The target is the large ribosomal subunit protein uL11 C-terminal domain-containing protein from a Micrarchaeota archaeon.

Target sequence: MAEKISDMIKKEAGVDKGTGDRESVGEISLEKLVEIAKSKEGVSLGASLKAVLKEAAGTCKSMGIKIDGKDGQQVIREIEEGKHDSLVAGK

Starting minibinder: QRRRYPPREPPAYYDENDLYELFGLAYVLLYEEGEDEIDDELFEDIMNIYADFPDDMERARAAIADLILN

Co-folded model of the target and the binder:
């Protein structure tokens, strides 16, 4: 049960040490972040894929990991605005 | 107007990945409230919530949501 989203993100970003006091410590693609969110959808009670993806992006923000070169907060905004609905509506 | 959680001793075991995920949730909720920063008070409240529910992340998440949305 429970490889955490944060652990999965670290693996995909190739992060081997600490969140930084500096620029981003790694990067992940949004496509991979969606794959991670899909793997966790069935574990979280009632959470939609969109909600899980937003939280995964927020986790990237807290870890200092960029998503397609963007800060995680920017990606959260994009998801909320519906710009990635095709990725999350894809079931 | 924010509710405060009393300080607690940190648990003997800290999982930084749990913290990354709890703070990640806080960023999402703050964006919905029109904010984008975790100030020192919110930071401490999140740490205290984790200390209260170190083995129940669903309760920790619910407490964080209640804290930010109320």
């Amino acid at each position: 049960m429970a490889e955490k989203i944060s652990d999965m993100i670290k693996k995909e970003a190739g992060v081997d040490k600490g969140t930084g006091d500096r620029e981003s410590v790694g990067e992940i693609s949004l496509e991979k972040l969606v794959e991670i969110a899909k793997s966790k959808e069935g574990v979280s009670l009632g959470a939609s894929l969109k909600a899980v993806l937003k939280e995964a992006a927020g986790t990237c923000k807290s870890m200092g990991i960029k998503i397609d070169g963007k800060d995680g907060q920017q990606v959260i905004r994009e998801i909320e605005e519906g710009k990635h609905d095709s990725l999350v509506a894809g079931k | 107007q924010r509710r405060r959680y009393p300080p607690r001793e940190p648990p003997a075991y800290y999982d930084e990945n749990d913290l990354y995920e709890l703070f990640g949730l806080a960023y999402v909720l703050l964006y919905e409230e029109g904010e984008d920063e975790i100030d020192d008070e919110l930071f401490e409240d999140i740490m205290n919530i984790y200390a209260d529910f170190p083995d129940d992340m669903e309760r920790a998440r619910a407490a964080i949501a209640d804290l930010i949305l109320n």

All structures and outcomes here are computed predictions, and none has been confirmed by experiment.

## Variant 1

The binder edits Gly24→Asn and Arg61→Asn rank far worse than the starting design, which remains the incumbent. Gly24, in helix 1, grazes target Gly58, Thr59 and Ser62, while Arg61, in helix 3, forms a salt bridge with target Glu55. The variant cannot be placed reliably, so crowding and a lost charge pair are only plausible explanations.

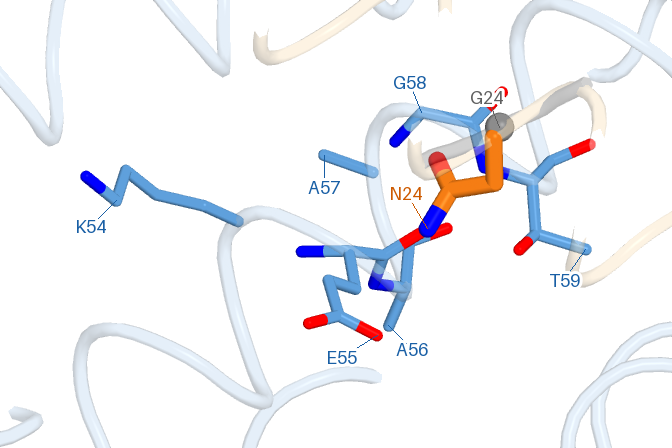
Gly24→Asn overlaid on the earlier pose near target Gly58 and Thr59, with the old residue gray, the new orange and the target blue. Throughout, dashed lines are the polar contacts of just the one model drawn; the discussion ignores those that don't recur across predictions.

## Variant 2

Tyr20→Lys, Gly24→Pro and Tyr31→Arg are together predicted to be very harmful. In the incumbent, Tyr20 rests against target Ser62 and Met63, and Tyr31 against target Ile76, Arg77 and Glu80. No trustworthy pose emerges. Proline could distort helix 1, though losing the rings may also matter.

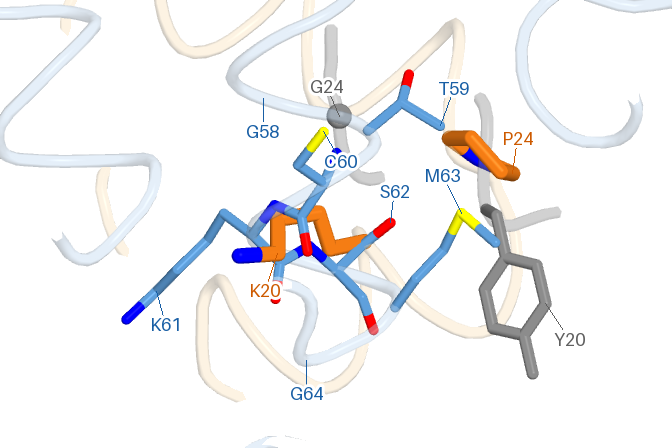
Tyr20→Lys and Gly24→Pro overlaid on the earlier pose, beside target Gly58, Ser62 and Met63.

## Variant 3

With Tyr31→Asp and Leu67→Phe, computed binding goes up, and this becomes the incumbent. Asp31 keeps the contact with target Ile76 and turns packing against target Arg77 into a salt bridge. Position 67 makes no lasting contact either way, so the charge pair is the likelier cause.

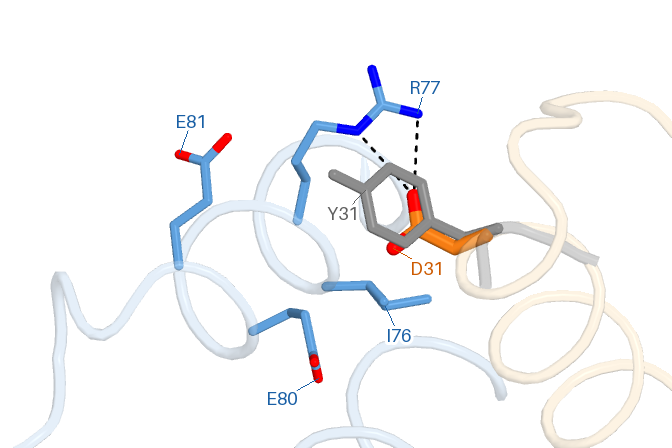
Tyr31→Asp beside target Ile76, Arg77 and Glu80.

## Variant 4

Asn17→Asp, Glu33→Arg and Ile38→Leu rank better and are carried forward. Asn17 hydrogen-bonds to target Asp7 and Lys10; aspartate instead forms a salt bridge with that lysine, at the price of a like charge near Asp7. Binder Tyr27 also gains packing against target Gln73. Positions 33 and 38 hold no steady contact, but could contribute indirectly.

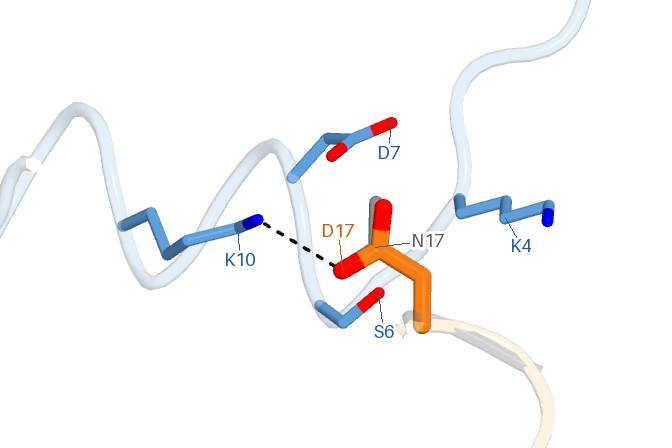
Asn17→Asp near target Ser6, Asp7 and Lys10.

## Variant 5

Tyr13→Glu and Ala63→Glu are predicted to be harmless but bring no gain, so the incumbent stays. Neither loop position 13 nor position 63 in helix 3 engages the target, before or after.

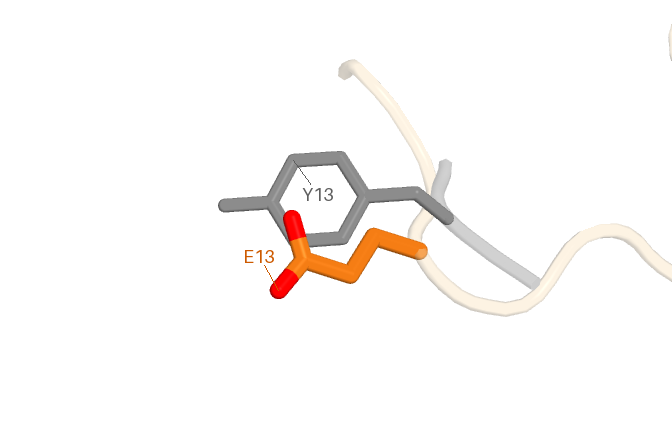
Tyr13→Glu, with no target residue near enough to draw.

## Variant 6

The variant with Pro6→Arg, Phe23→Tyr and Ile46→Val is expected to be a weaker binder and is dropped. Tyr23 packs against target Ser62, which phenylalanine only brushes, and the other positions stay off the interface. These contacts do not explain the loss.

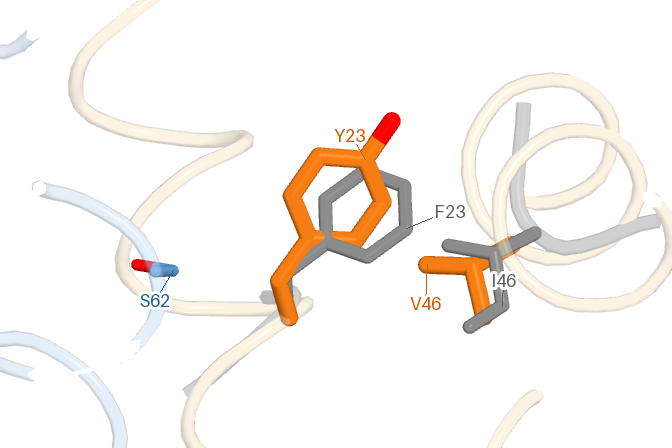
Phe23→Tyr and Ile46→Val, with target Ser62.

## Variant 7

Computed binding goes down with Phe43→Arg and Asn48→Asp, both in helix 2. Neither original residue engages the target, and Arg43 actually adds a salt bridge to target Asp21. Perhaps removing the phenylalanine costs the binder's own fold more than the bridge repays.

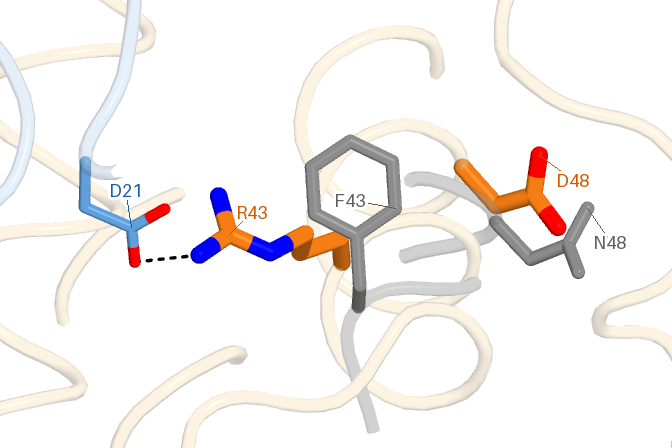
Phe43→Arg and Asn48→Asp, with target Asp21.

## Variant 8

Asp17→Tyr, Gly24→Thr and Asp31→Glu rank far worse than the incumbent, and the pose is too uncertain to read. Tyrosine cannot keep the salt bridge to target Lys10, and branched threonine may not fit where glycine lies close to the target helix. Glutamate preserves the charge at 31 but changes its reach.

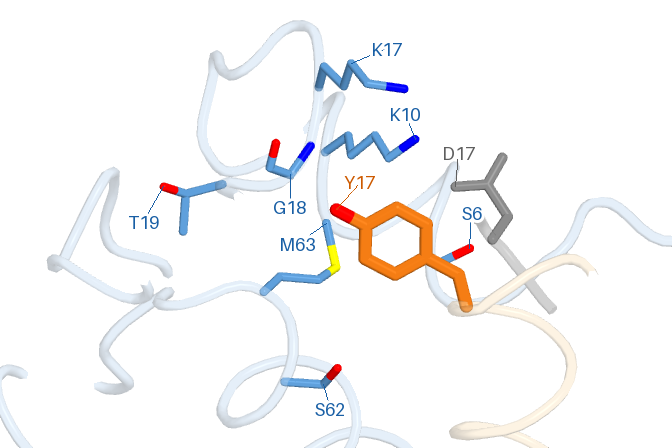
Asp17→Tyr with target Ser6, Lys10, Ser62 and Met63.

## Variant 9

Gly24→Ser with Asp31→Asn is predicted to be very harmful. Ser24 presses against target Gly58 and Thr59 and adds hydrogen bonds, but binder Glu21 loses its own to target Ile5 and Ser6, suggesting that even a small side chain shifts the helix. Neutral Asn31 also gives up the bridge to target Arg77, so either edit could be responsible.

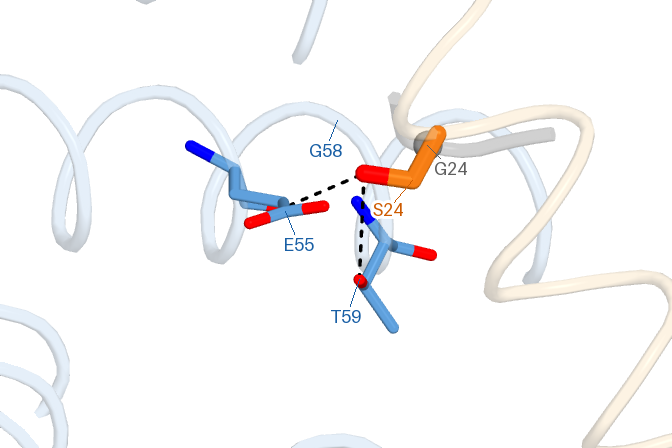
Gly24→Ser against target Glu55, Gly58 and Thr59.

## Variant 10

Asp17→Asn and Asp36→Tyr leave computed binding about level, and the incumbent stands. Asn17 trades the salt bridge for hydrogen bonds to target Asp7 and Lys10, and binder Glu32 loses its bridge to target Lys54. Loop residue 36 still bonds to target Gln73, as one might expect of a backbone interaction.

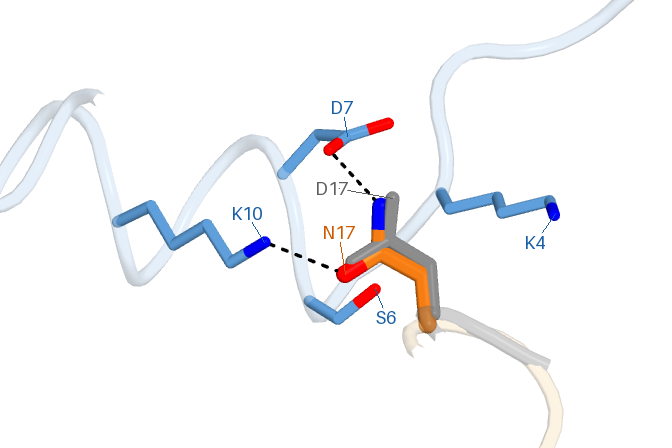
Asp17→Asn near target Ser6, Asp7 and Lys10.

## Variant 11

Tyr5→Arg, Asp17→Pro and Arg61→Lys are expected to make a much weaker binder. Pro17 leaves target Ser6 and Lys10 for Lys4, binder Asp15 switches from target Lys4 to Lys10, and binder Glu21 loses its hydrogen bonds to target Ser6. Despite its charge, lysine at 61 fails to hold target Glu55, possibly for lack of reach. Position 5 stays clear of the target.

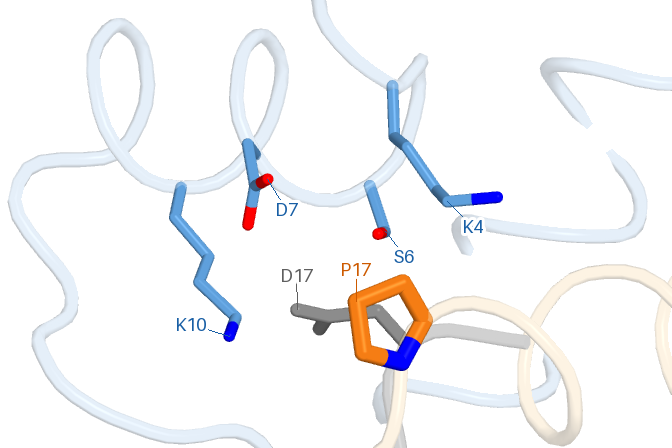
Asp17→Pro near target Lys4, Ser6 and Lys10.

## Variant 12

Asp17→Ala and Glu21→Met are predicted to be helpful, giving a new incumbent. Met21 replaces hydrogen bonds to target Ile5 and Ser6 with packing against target Lys4 and Ile5, perhaps avoiding the cost of partly burying a charge. Ala17 sheds both the bridge to target Lys10 and the repulsion from target Asp7, and makes a backbone hydrogen bond with Ser6. Binder Tyr20 now also leans on that serine.

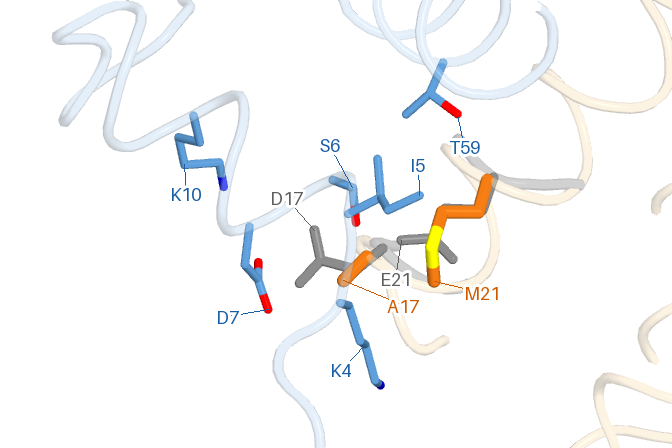
Glu21→Met and Asp17→Ala beside target Lys4, Ile5 and Ser6.

## Variant 13

With Phe23→Leu and Arg61→Met, computed binding goes down sharply. Residue 23 still only brushes target Ser62, whereas uncharged Met61 loses the bridge to target Glu55, the more obvious suspect. Packing also disappears between binder Tyr20 and target Ser6, and between binder Val28 and target Glu55.

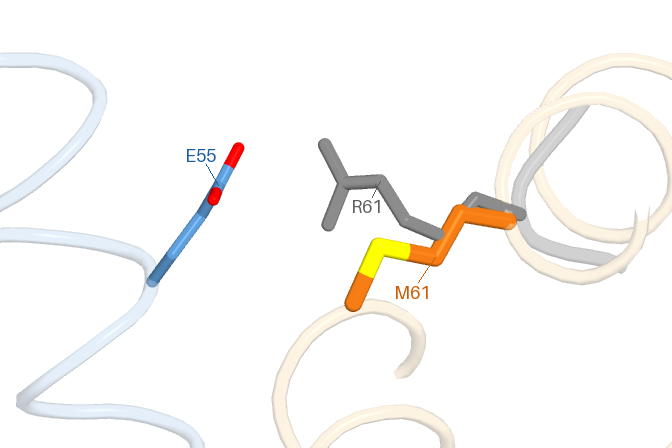
Arg61→Met with target Glu55.

## Variant 14

Tyr20→Leu, Met21→Gln and Glu32→Gln rank worse. Leu20 retains the tyrosine's partners, target Ser6, Ser62 and Met63, and Gln32 loses only a glancing contact with target Lys54. Gln21 restores hydrogen bonds to target Ile5 and Ser6, so the decline hints that nonpolar packing suits this spot better.

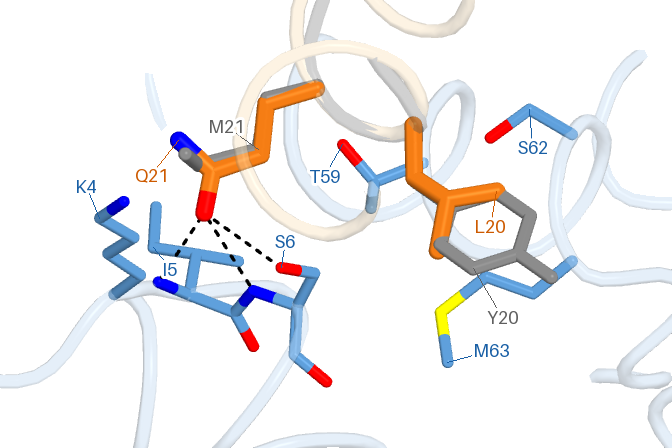
Tyr20→Leu and Met21→Gln with target Ile5, Ser6, Ser62 and Met63.

## Variant 15

Pro10→Arg and Met21→Glu are predicted to be harmful. Glu21 recovers its hydrogen bonds to target Ile5 and Ser6 but lacks methionine's packing against target Lys4, which binder Ala17 now touches. Loop position 10 has no steady contact, so this strengthens the case for methionine without isolating it.

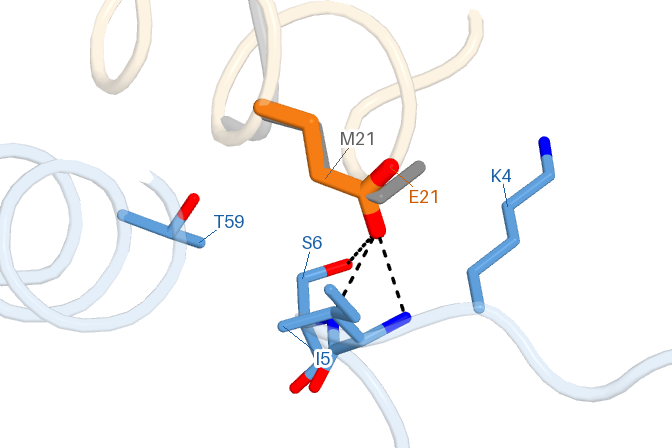
Met21→Glu beside target Lys4, Ile5 and Ser6.

## Variant 16

Asp15→Thr, Tyr27→Asn and Val28→Gln send computed binding far down, and the pose changes. Thr15 loses the salt bridge to target Lys4. Residue 27 moves from target Lys61, Ser62 and Gln73 to Glu55 and Thr59, while residue 28 leaves target Lys54, Glu55 and Ile76 for Ser62 and Met63. The ring and the valine probably help set the helix's position.

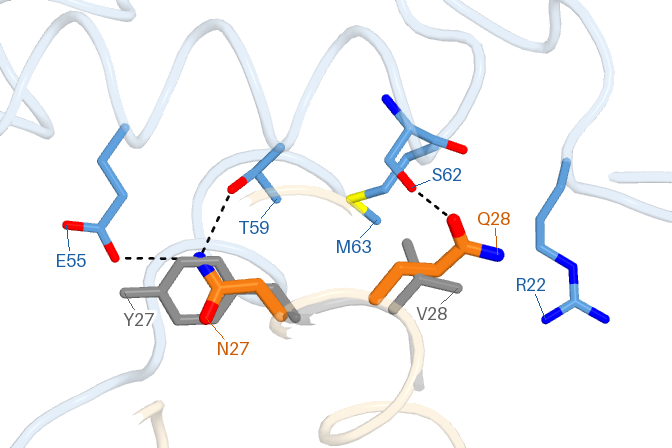
Tyr27→Asn and Val28→Gln, with the old binder overlaid on the new pose, near target Glu55, Thr59, Ser62 and Met63.

## Variant 17

Glu16→Tyr, Ala17→Val and Glu32→Lys rank far worse, with no dependable pose. The incumbent's glutamates only skim target Lys10 and Lys54, and Ala17 has a backbone hydrogen bond with target Ser6. Lost charge complementarity or crowding by valine could each contribute.

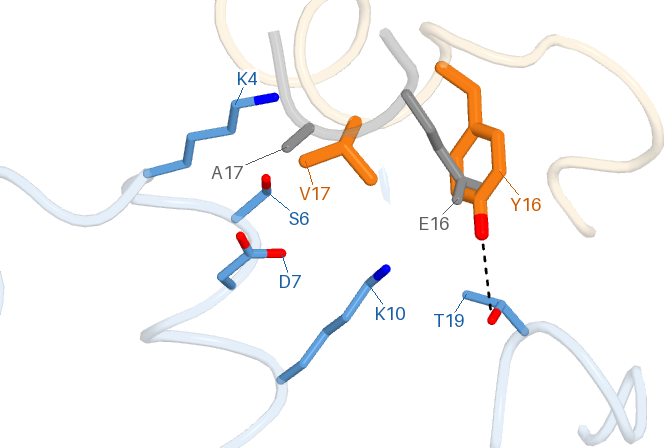
Ala17→Val and Glu16→Tyr with target Ser6, Asp7 and Lys10.

## Variant 18

Leu25→Lys with Arg61→Leu is expected to give a weaker binder. Lys25 keeps leucine's packing against target Glu55 and takes over the salt bridge that position 61 loses. That may partly compensate, since the drop is smaller than in the other variants replacing Arg61.

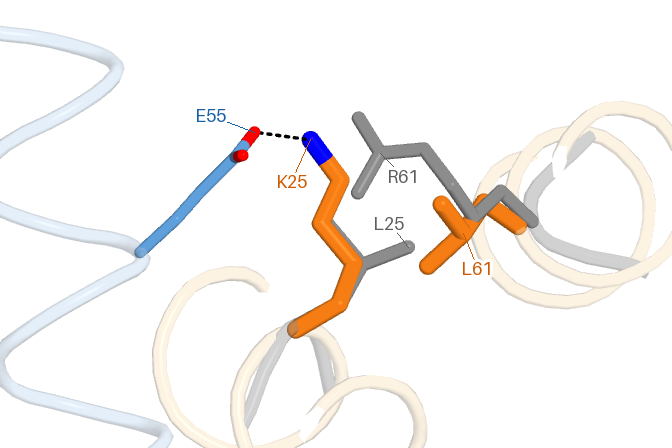
Leu25→Lys and Arg61→Leu with target Glu55.

## What the predictions favor

The best design is variant 12, which ranks far better than the start. Its net edits are Asn17→Ala, Glu21→Met, Tyr31→Asp, Glu33→Arg, Ile38→Leu and Leu67→Phe.

Final sequence: QRRRYPPREPPAYYDEADLYMLFGLAYVLLDERGEDELDDELFEDIMNIYADFPDDMERARAAIADFILN

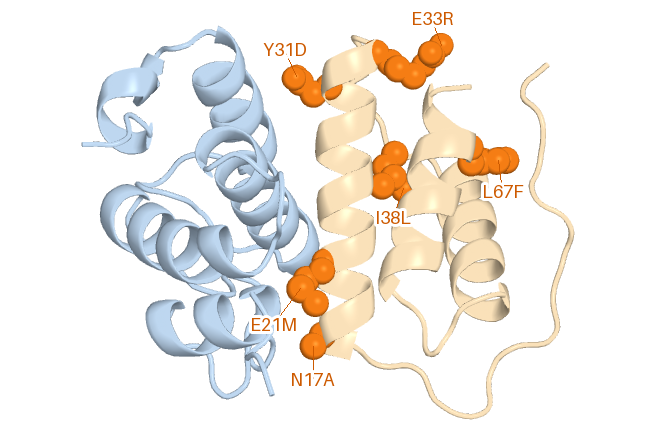
The final complex, with the target pale blue, the binder pale orange and side chains that differ from the start as orange spheres.

The predictions favor an interface carried by binder helix 1, although every preference is inferred from combined edits. At one end, a small Ala17 and a nonpolar Met21 meet target Lys4, Ile5 and Ser6, while the binder's acidic Asp15 and Asp18 pair with that lysine. Binder Tyr20 and Tyr27 supply broad packing around target Ser62, and hydrophobic Leu25 and Val28 lie against target Glu55. Farther along, the favored arrangement has binder Asp31 facing target Arg77, with binder Arg61 reaching from helix 3 to target Glu55.

The same predictions argue against anything larger than glycine at 24, replacing Arg61, putting proline in helix 1, or swapping Tyr27 and Val28 for polar amides. An added hydrogen bond or salt bridge is no guarantee of better computed binding, especially when existing contacts are lost along the way.